Mutating a minibinder against HigA

The target is a bacterial addiction module antidote protein of the HigA family.

Target sequence: MDKQTERFEGGQIESVSQMSAQPKNGLRAIHPGEVLREDYLAPLNMSVNALASALRTALSKVEAVVLEQREVDAELALRLARFFGGDAESWLNLQQAYDLKVALRAHGSRIEAEVTPRADHP

Starting binder: GRRVRVQALVNSKGKKLSEEERRAIKEAIKEELRKAGYEVEDDDIELLPFNPPEFLGGPAVLIIGDNRIWFRYVPEEGKPKRYRLERLQ

A model of the two together, with the target as the first chain:
Amino acid sequence: MDKQTERFEGGQIESVSQMSAQPKNGLRAIHPGEVLREDYLAPLNMSVNALASALRTALSKVEAVVLEQREVDAELALRLARFFGGDAESWLNLQQAYDLKVALRAHGSRIEAEVTPRADHP
Amino acid sequence: GRRVRVQALVNSKGKKLSEEERRAIKEAIKEELRKAGYEVEDDDIELLPFNPPEFLGGPAVLIIGDNRIWFRYVPEEGKPKRYRLERLQ
Repeated sequence: MDKQTERFEGGQIESVSQMSAQPKNGLRAIHPGEVLREDYLAPLNMSVNALASALRTALSKVEAVVLEQREVDAELALRLARFFGGDAESWLNLQQAYDLKVALRAHGSRIEAEVTPRADHP
Repeated sequence: GRRVRVQALVNSKGKKLSEEERRAIKEAIKEELRKAGYEVEDDDIELLPFNPPEFLGGPAVLIIGDNRIWFRYVPEEGKPKRYRLERLQ
């Protein structure tokens, strides 16, 4: 284990607009595009253009996902699973986790204030 | 030791992880990070189930801030359903 992890402790101060509903453990939201970029394209030395061609998908769509500007939808998840192996559910699970964390950060306090839990749950 | 928070991309083999599997994976992560001198507890670990392609060796990727550490699972000798992490890079 290298020393790079030492910069992680307590130094994640972000603007209120980006972190309005911080999860309890303080972990950042990991977009599926980051996983595609860092864990697939980079290790395989594969360009976004080559991937878009292989997936028979518009370059702009794949670029936007890699830049974390667009979600991985079900069709793209299926194409990724067919090309790289694995399963589409894994990509959609990552997207769901990202979406939930972002929504909690953006709206969590407001939702907690506005919506009362139903009285008969534990 | 330095307290760390970890997000782990872990091979789910196309399934949701059982509570037993989640516990075993978290124990393996804690063991490896504690060997490196870090303080880490269950609440510091977020598991992100993922099924990477087989050519990557089914890696576990530990994400700590902007850093990535690649591991693979190694079954512990004589201990079924127990794993240790073996660093790939």

Every structure and outcome here is a model's prediction, not an experimental result.

Q: Does mutating I to E at position 64 reduce the binder's affinity for the target?

A: No, predicted affinity seems steady. The pose shifts, but neither side chain at this third-strand position keeps a contact with the target. The starting binder remains the template, the running best on which each round builds.

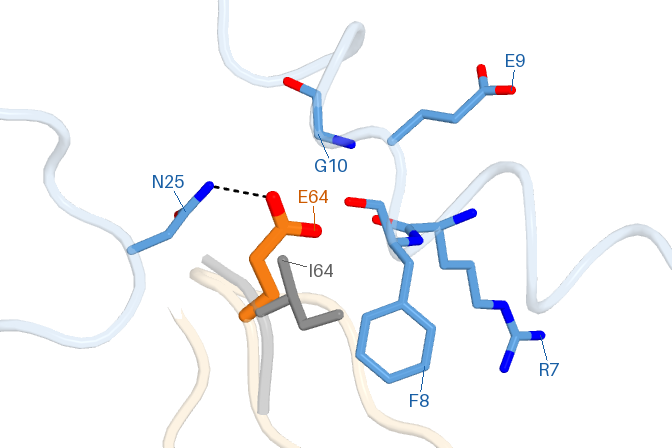
I to E at position 64 near target R7, F8, E9 and N25, with the old binder overlaid on the new pose (old side chain gray, new orange, target residues blue). Dashes in these pictures mark polar contacts in a single prediction; only those that persist from model to model count as bonds in the text.

Q: Quick sanity check on R to M at position 87: gain, loss, or wash?

A: A predicted wash. This fifth-strand position lies away from the target, so losing its charge probably matters little to the interface. The template stays.

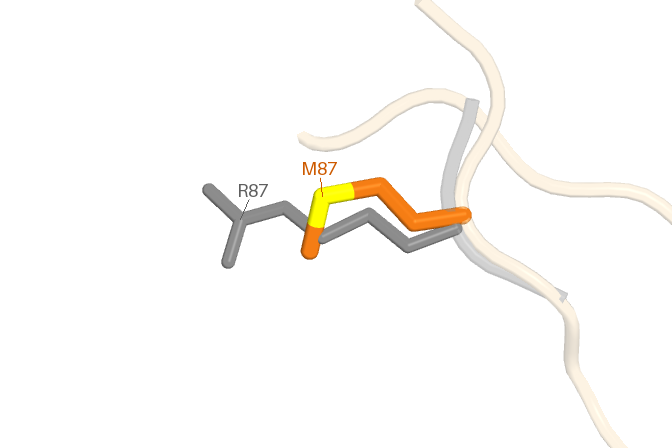
R to M at position 87, old binder overlaid on the new pose, with no target residue near enough to draw.

Q: Would you expect N to E at position 67 to loosen this binder's hold on the target?

A: No, the modelled hold tightens. Neither residue at this fourth-strand position contacts the target consistently, so there is no direct explanation, although the pose shifts and binder P49 now rests against target N93. E67 joins the template.

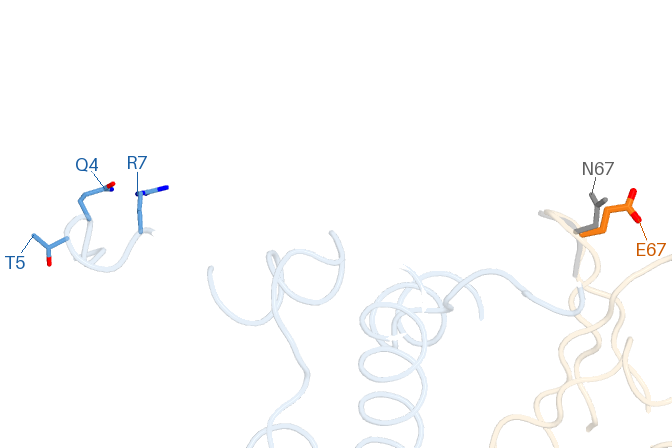
N to E at position 67, with target Q4, T5 and R7.

Q: Do E to W at position 46 and P to S at position 49 reduce the binder's affinity?

A: Yes, predicted affinity drops sharply. In the binder's second strand, W46 still touches target L27 and K101 but cannot form E46's salt bridge to that lysine. Binder S49 only grazes target N93, where proline sat snugly. Either loss could be responsible, and a new hydrogen bond from binder Q7 to target K101 evidently does not compensate. Neither mutation is kept.

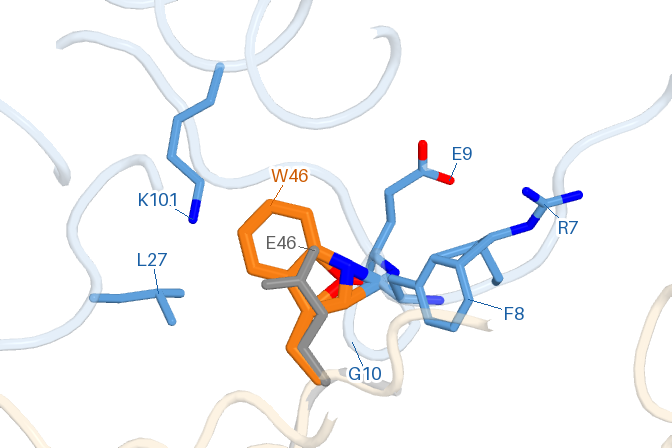
E to W at position 46, old binder overlaid on the new pose, with target residues including L27 and K101.

Q: Quick check on F to E at position 55: gain, loss, or wash?

A: A predicted gain. In this loop, phenylalanine lies against target Y40 and L44, while glutamate keeps only L44. As the pose shifts, binder R5 gains a hydrogen bond to the backbone of target N25, binder L9 reaches target D39, and binder P49 trades target N93 for S90. Binder F50 loses target S90 and W91. The benefit may come from this rearrangement, and E55 is carried forward.

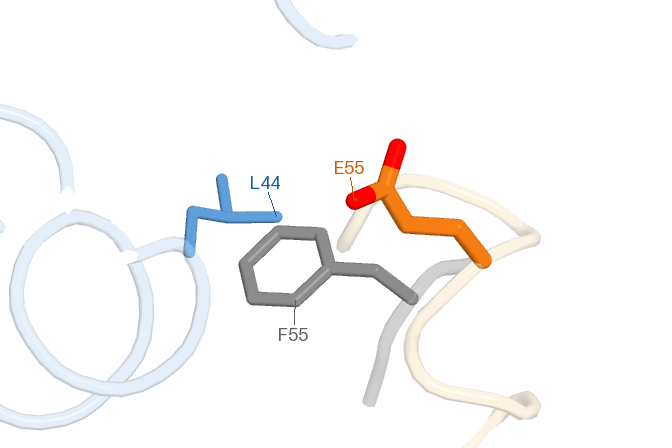
F to E at position 55 beside target L44, old binder overlaid on the new pose.

Q: Would you expect L to N at position 9 to loosen the hold?

A: Yes, it loosens in the model. Leucine on the binder's first strand nestles against target V35 and D39, whereas asparagine makes no lasting contact. A polar amide is probably a poor partner for the greasy valine. L9 stays.

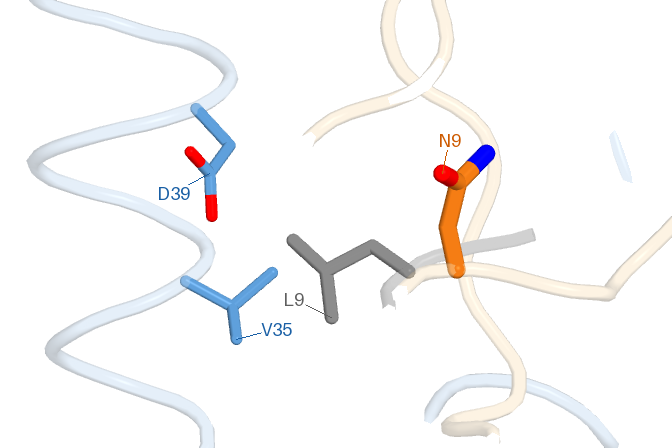
L to N at position 9, with target V35 and D39.

Q: Do K to E at position 15 and F to Q at position 50 reduce affinity?

A: Yes, predicted affinity decreases. Binder loop residue K15 brushes target D87, but E15 does not, and its like charge may be unwelcome. On the second strand, binder F50 lies against target D39 and Y40. Glutamine gives up D39, hydrogen bonds to Y40 and touches target W91 and L94, perhaps too oily a setting for an amide. The two effects cannot be separated, and both mutations are dropped.

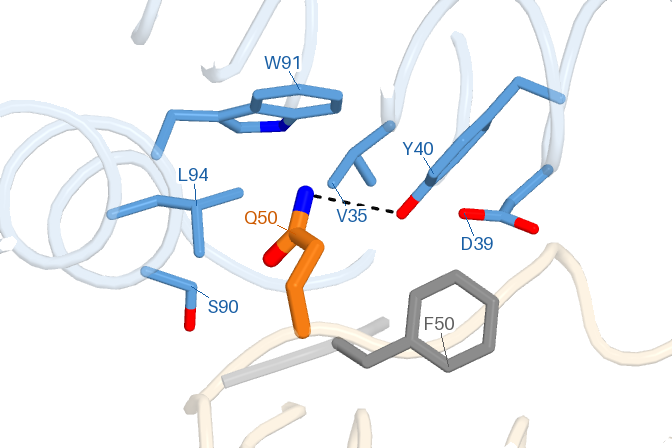
F to Q at position 50, with target residues including D39, Y40, W91 and L94.

Q: Quick sanity check on A to Q at position 36 with I to R at position 64: gain, loss, or wash?

A: A large predicted loss. Neither position, in the first helix and third strand respectively, holds a target contact before or after, so the cause is unclear. The shifted pose separates binder R5, L9 and P49 from target G26, D39 and S90 respectively, though binder F50 gains packing. The template is unchanged.

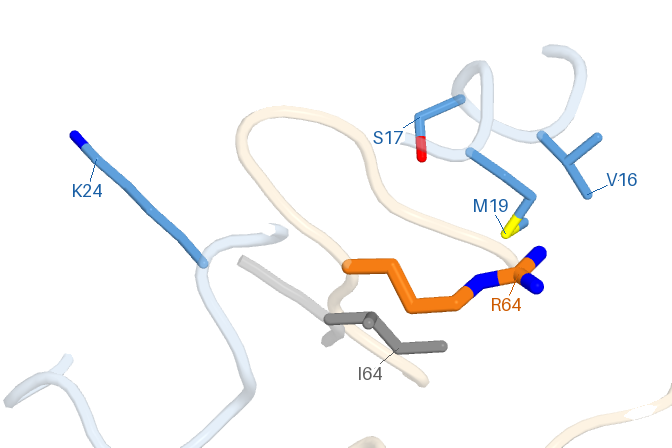
I to R at position 64, old binder overlaid on the new pose, with target V16, S17, M19 and K24.

Q: Would you expect L to V at position 48 to loosen the hold?

A: Yes, the computed hold loosens greatly. Leucine on the second strand presses against target L94, which valine scarcely reaches. Binder R5, L9 and P49 also lose contacts. Both side chains are hydrophobic, so length and shape seem to matter here. L48 stays.

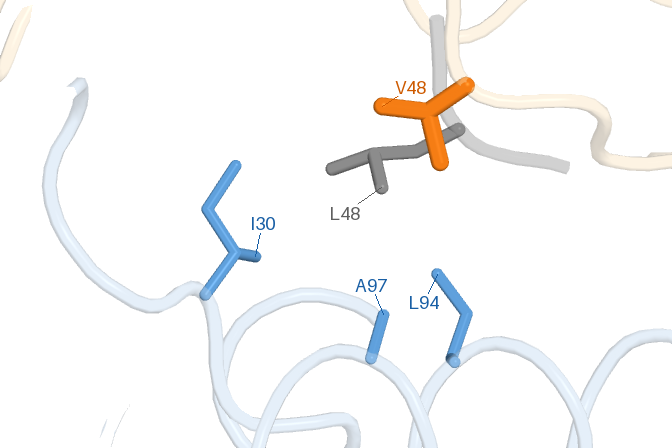
L to V at position 48, with target I30, L94 and A97.

Q: Does D to N at position 66 reduce affinity?

A: No, computed affinity seems about the same. The loop aspartate has no stable target contact, and asparagine only skims target R28, so little is apparently lost or gained. The template keeps D66.

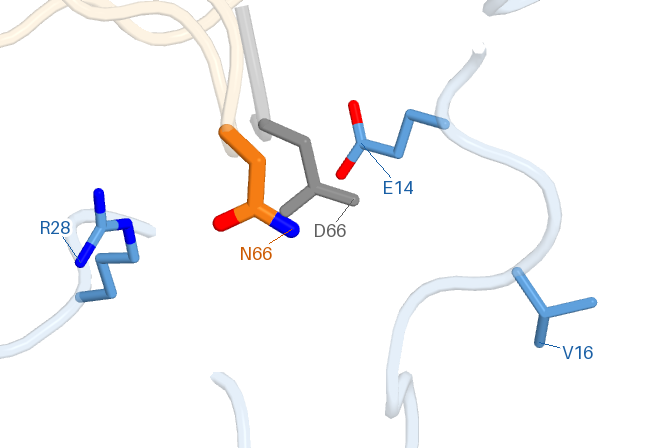
D to N at position 66, with target E14, V16 and R28.

Q: Quick check on R to F at position 3 with I to T at position 63: gain, loss, or wash?

A: A heavy loss in the model. Binder loop position 3 has no persistent contact either way. On the third strand, binder I63 leans on target I30, while the smaller, more polar threonine merely grazes target R28. That lost hydrophobic contact is the likelier cause, though neither mutation is tested alone. Both are discarded.

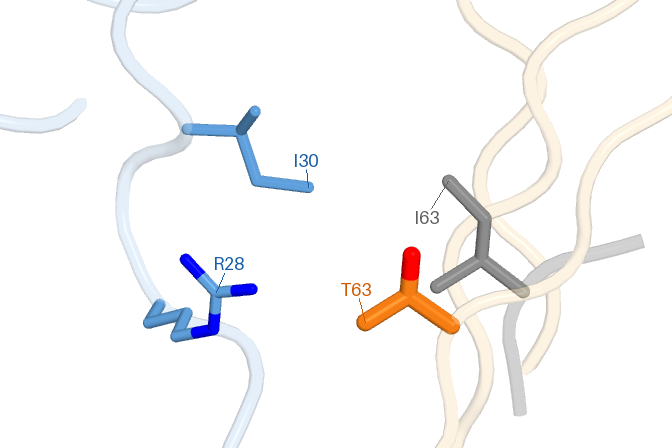
I to T at position 63, with target R28 and I30.

Q: Would you expect R to K at position 68 to loosen the hold?

A: Yes, the predicted hold is far weaker. Despite the like charge of target R28 nearby, this fourth-strand arginine forms salt bridges with target E34 and D39 and touches E38. The lysine variant cannot be placed reliably, so its contacts are unknown. Arginine's broad, forked tip may span these acids in a way lysine's amine cannot. R68 stays.

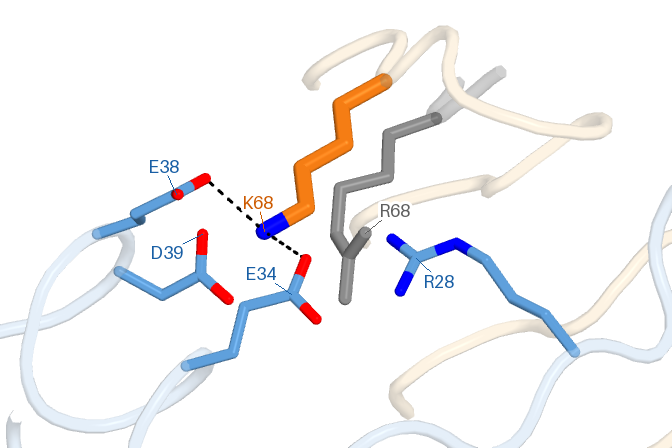
R to K at position 68, with target R28, E34, E38 and D39.

Q: Do Q to M at position 7 and V to M at position 61 reduce affinity?

A: Yes, modelled affinity falls. On the first strand, binder Q7 touches target L27 and I30 and hydrogen bonds to the backbone of target R28. Methionine keeps only I30. On the third strand, binder M61 meets target D39 more fully than valine does, and other contacts reshuffle. Losing the glutamine's hydrogen bond plausibly outweighs the added packing, but either mutation could contribute. Neither is kept.

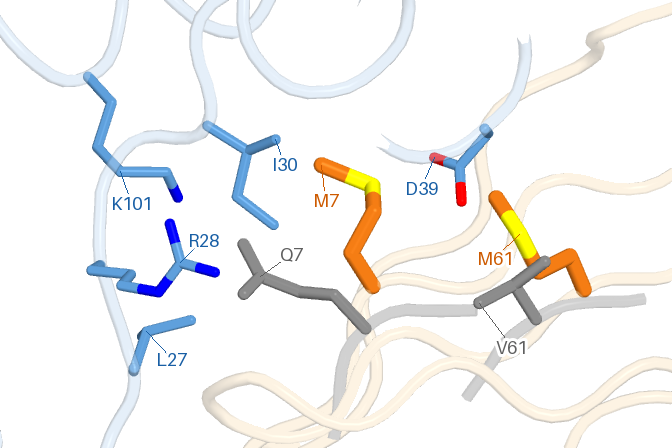
Q to M at position 7 and V to M at position 61, with target L27, R28, I30, D39 and K101.

Q: Quick sanity check on R to T at position 5: gain, loss, or wash?

A: A steep predicted loss. This loop arginine runs along target N25, G26 and L27, hydrogen bonding to the N25 backbone. Threonine retains only L27 and is probably too short to cover the stretch. The template stands.

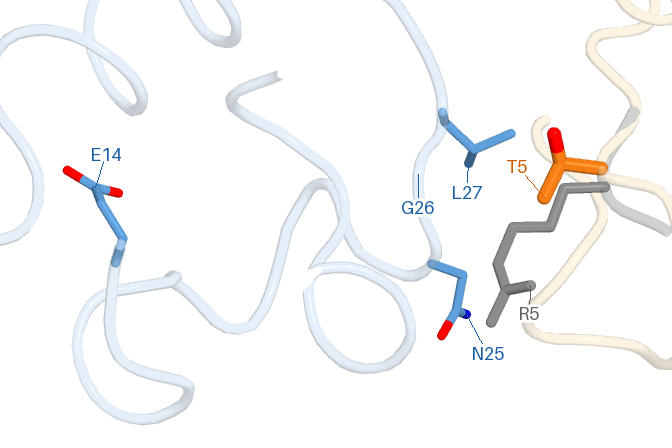
R to T at position 5, with target E14, N25, G26 and L27.

Q: Would you expect E to D at position 46 with V to A at position 61 to loosen the hold?

A: Yes, it is predicted to loosen severely. In the template, binder E46 touches target L27 and pairs with target K101, while binder V61 brushes target D39. The variant has no trustworthy pose to compare. Aspartate may be too short for the salt bridge, or alanine may undersupport the binder's sheet. Both are dropped.

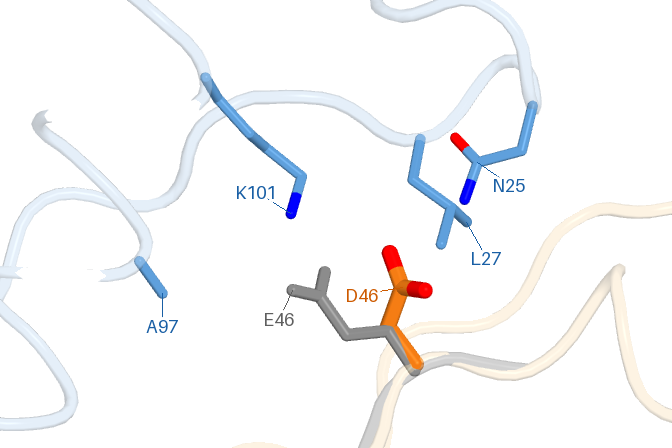
E to D at position 46, the variant overlaid on the template's pose, with target N25, L27, A97 and K101.

Q: Do R to Y at position 5 and A to V at position 60 reduce affinity?

A: No, predicted affinity increases. Tyrosine loses target N25 and its hydrogen bond but, unlike threonine, covers both G26 and L27. Binder position 60 makes no steady contact either way, though valine may suit its strand better. Binder P53 also gains packing against target L44. Neither mutation can take sole credit, and both enter the template.

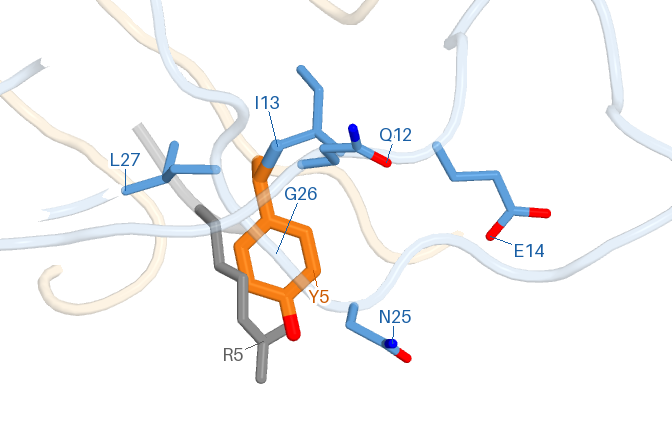
R to Y at position 5, with target residues including I13, N25, G26 and L27.

The best design overall carries Y5, E55, V60 and E67, and is predicted to bind far better than the start, with a confidently modelled interface.

Final binder: GRRVYVQALVNSKGKKLSEEERRAIKEAIKEELRKAGYEVEDDDIELLPFNPPEELGGPVVLIIGDERIWFRYVPEEGKPKRYRLERLQ

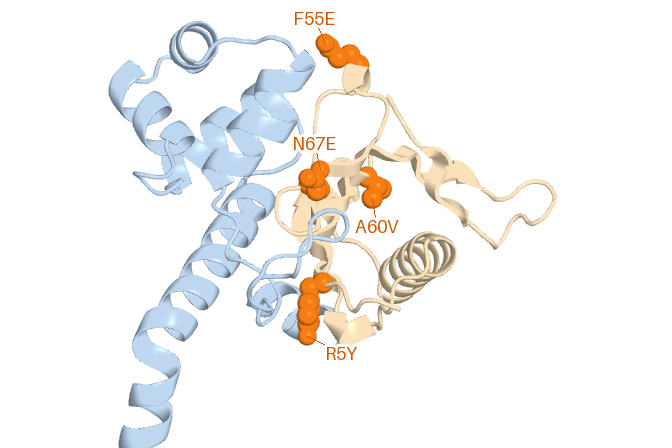
The final complex, with the target pale blue, the binder pale orange and side chains that differ from the start as orange spheres.

So what does this target want from a binder? The predictions favor hydrophobic side chains with enough reach: binder L9 against target V35, binder L48 against target L94, and probably binder I63 against target I30 and binder F50 against target Y40. They also favor a large residue at binder position 5 to cover target G26 and L27. Binder position 55, beside target L44, does better with glutamate than phenylalanine.

Among polar contacts, the clearest preference is arginine at binder position 68, facing target E34 and D39. Paired mutations also suggest keeping binder E46 for target K101 and binder Q7 for the backbone of target R28.

The predictions argue against shortening these side chains or making the hydrophobic anchors at binder positions 9, 50 and 63 polar. Even conservative swaps, such as leucine to valine or arginine to lysine, can cost a great deal of predicted affinity.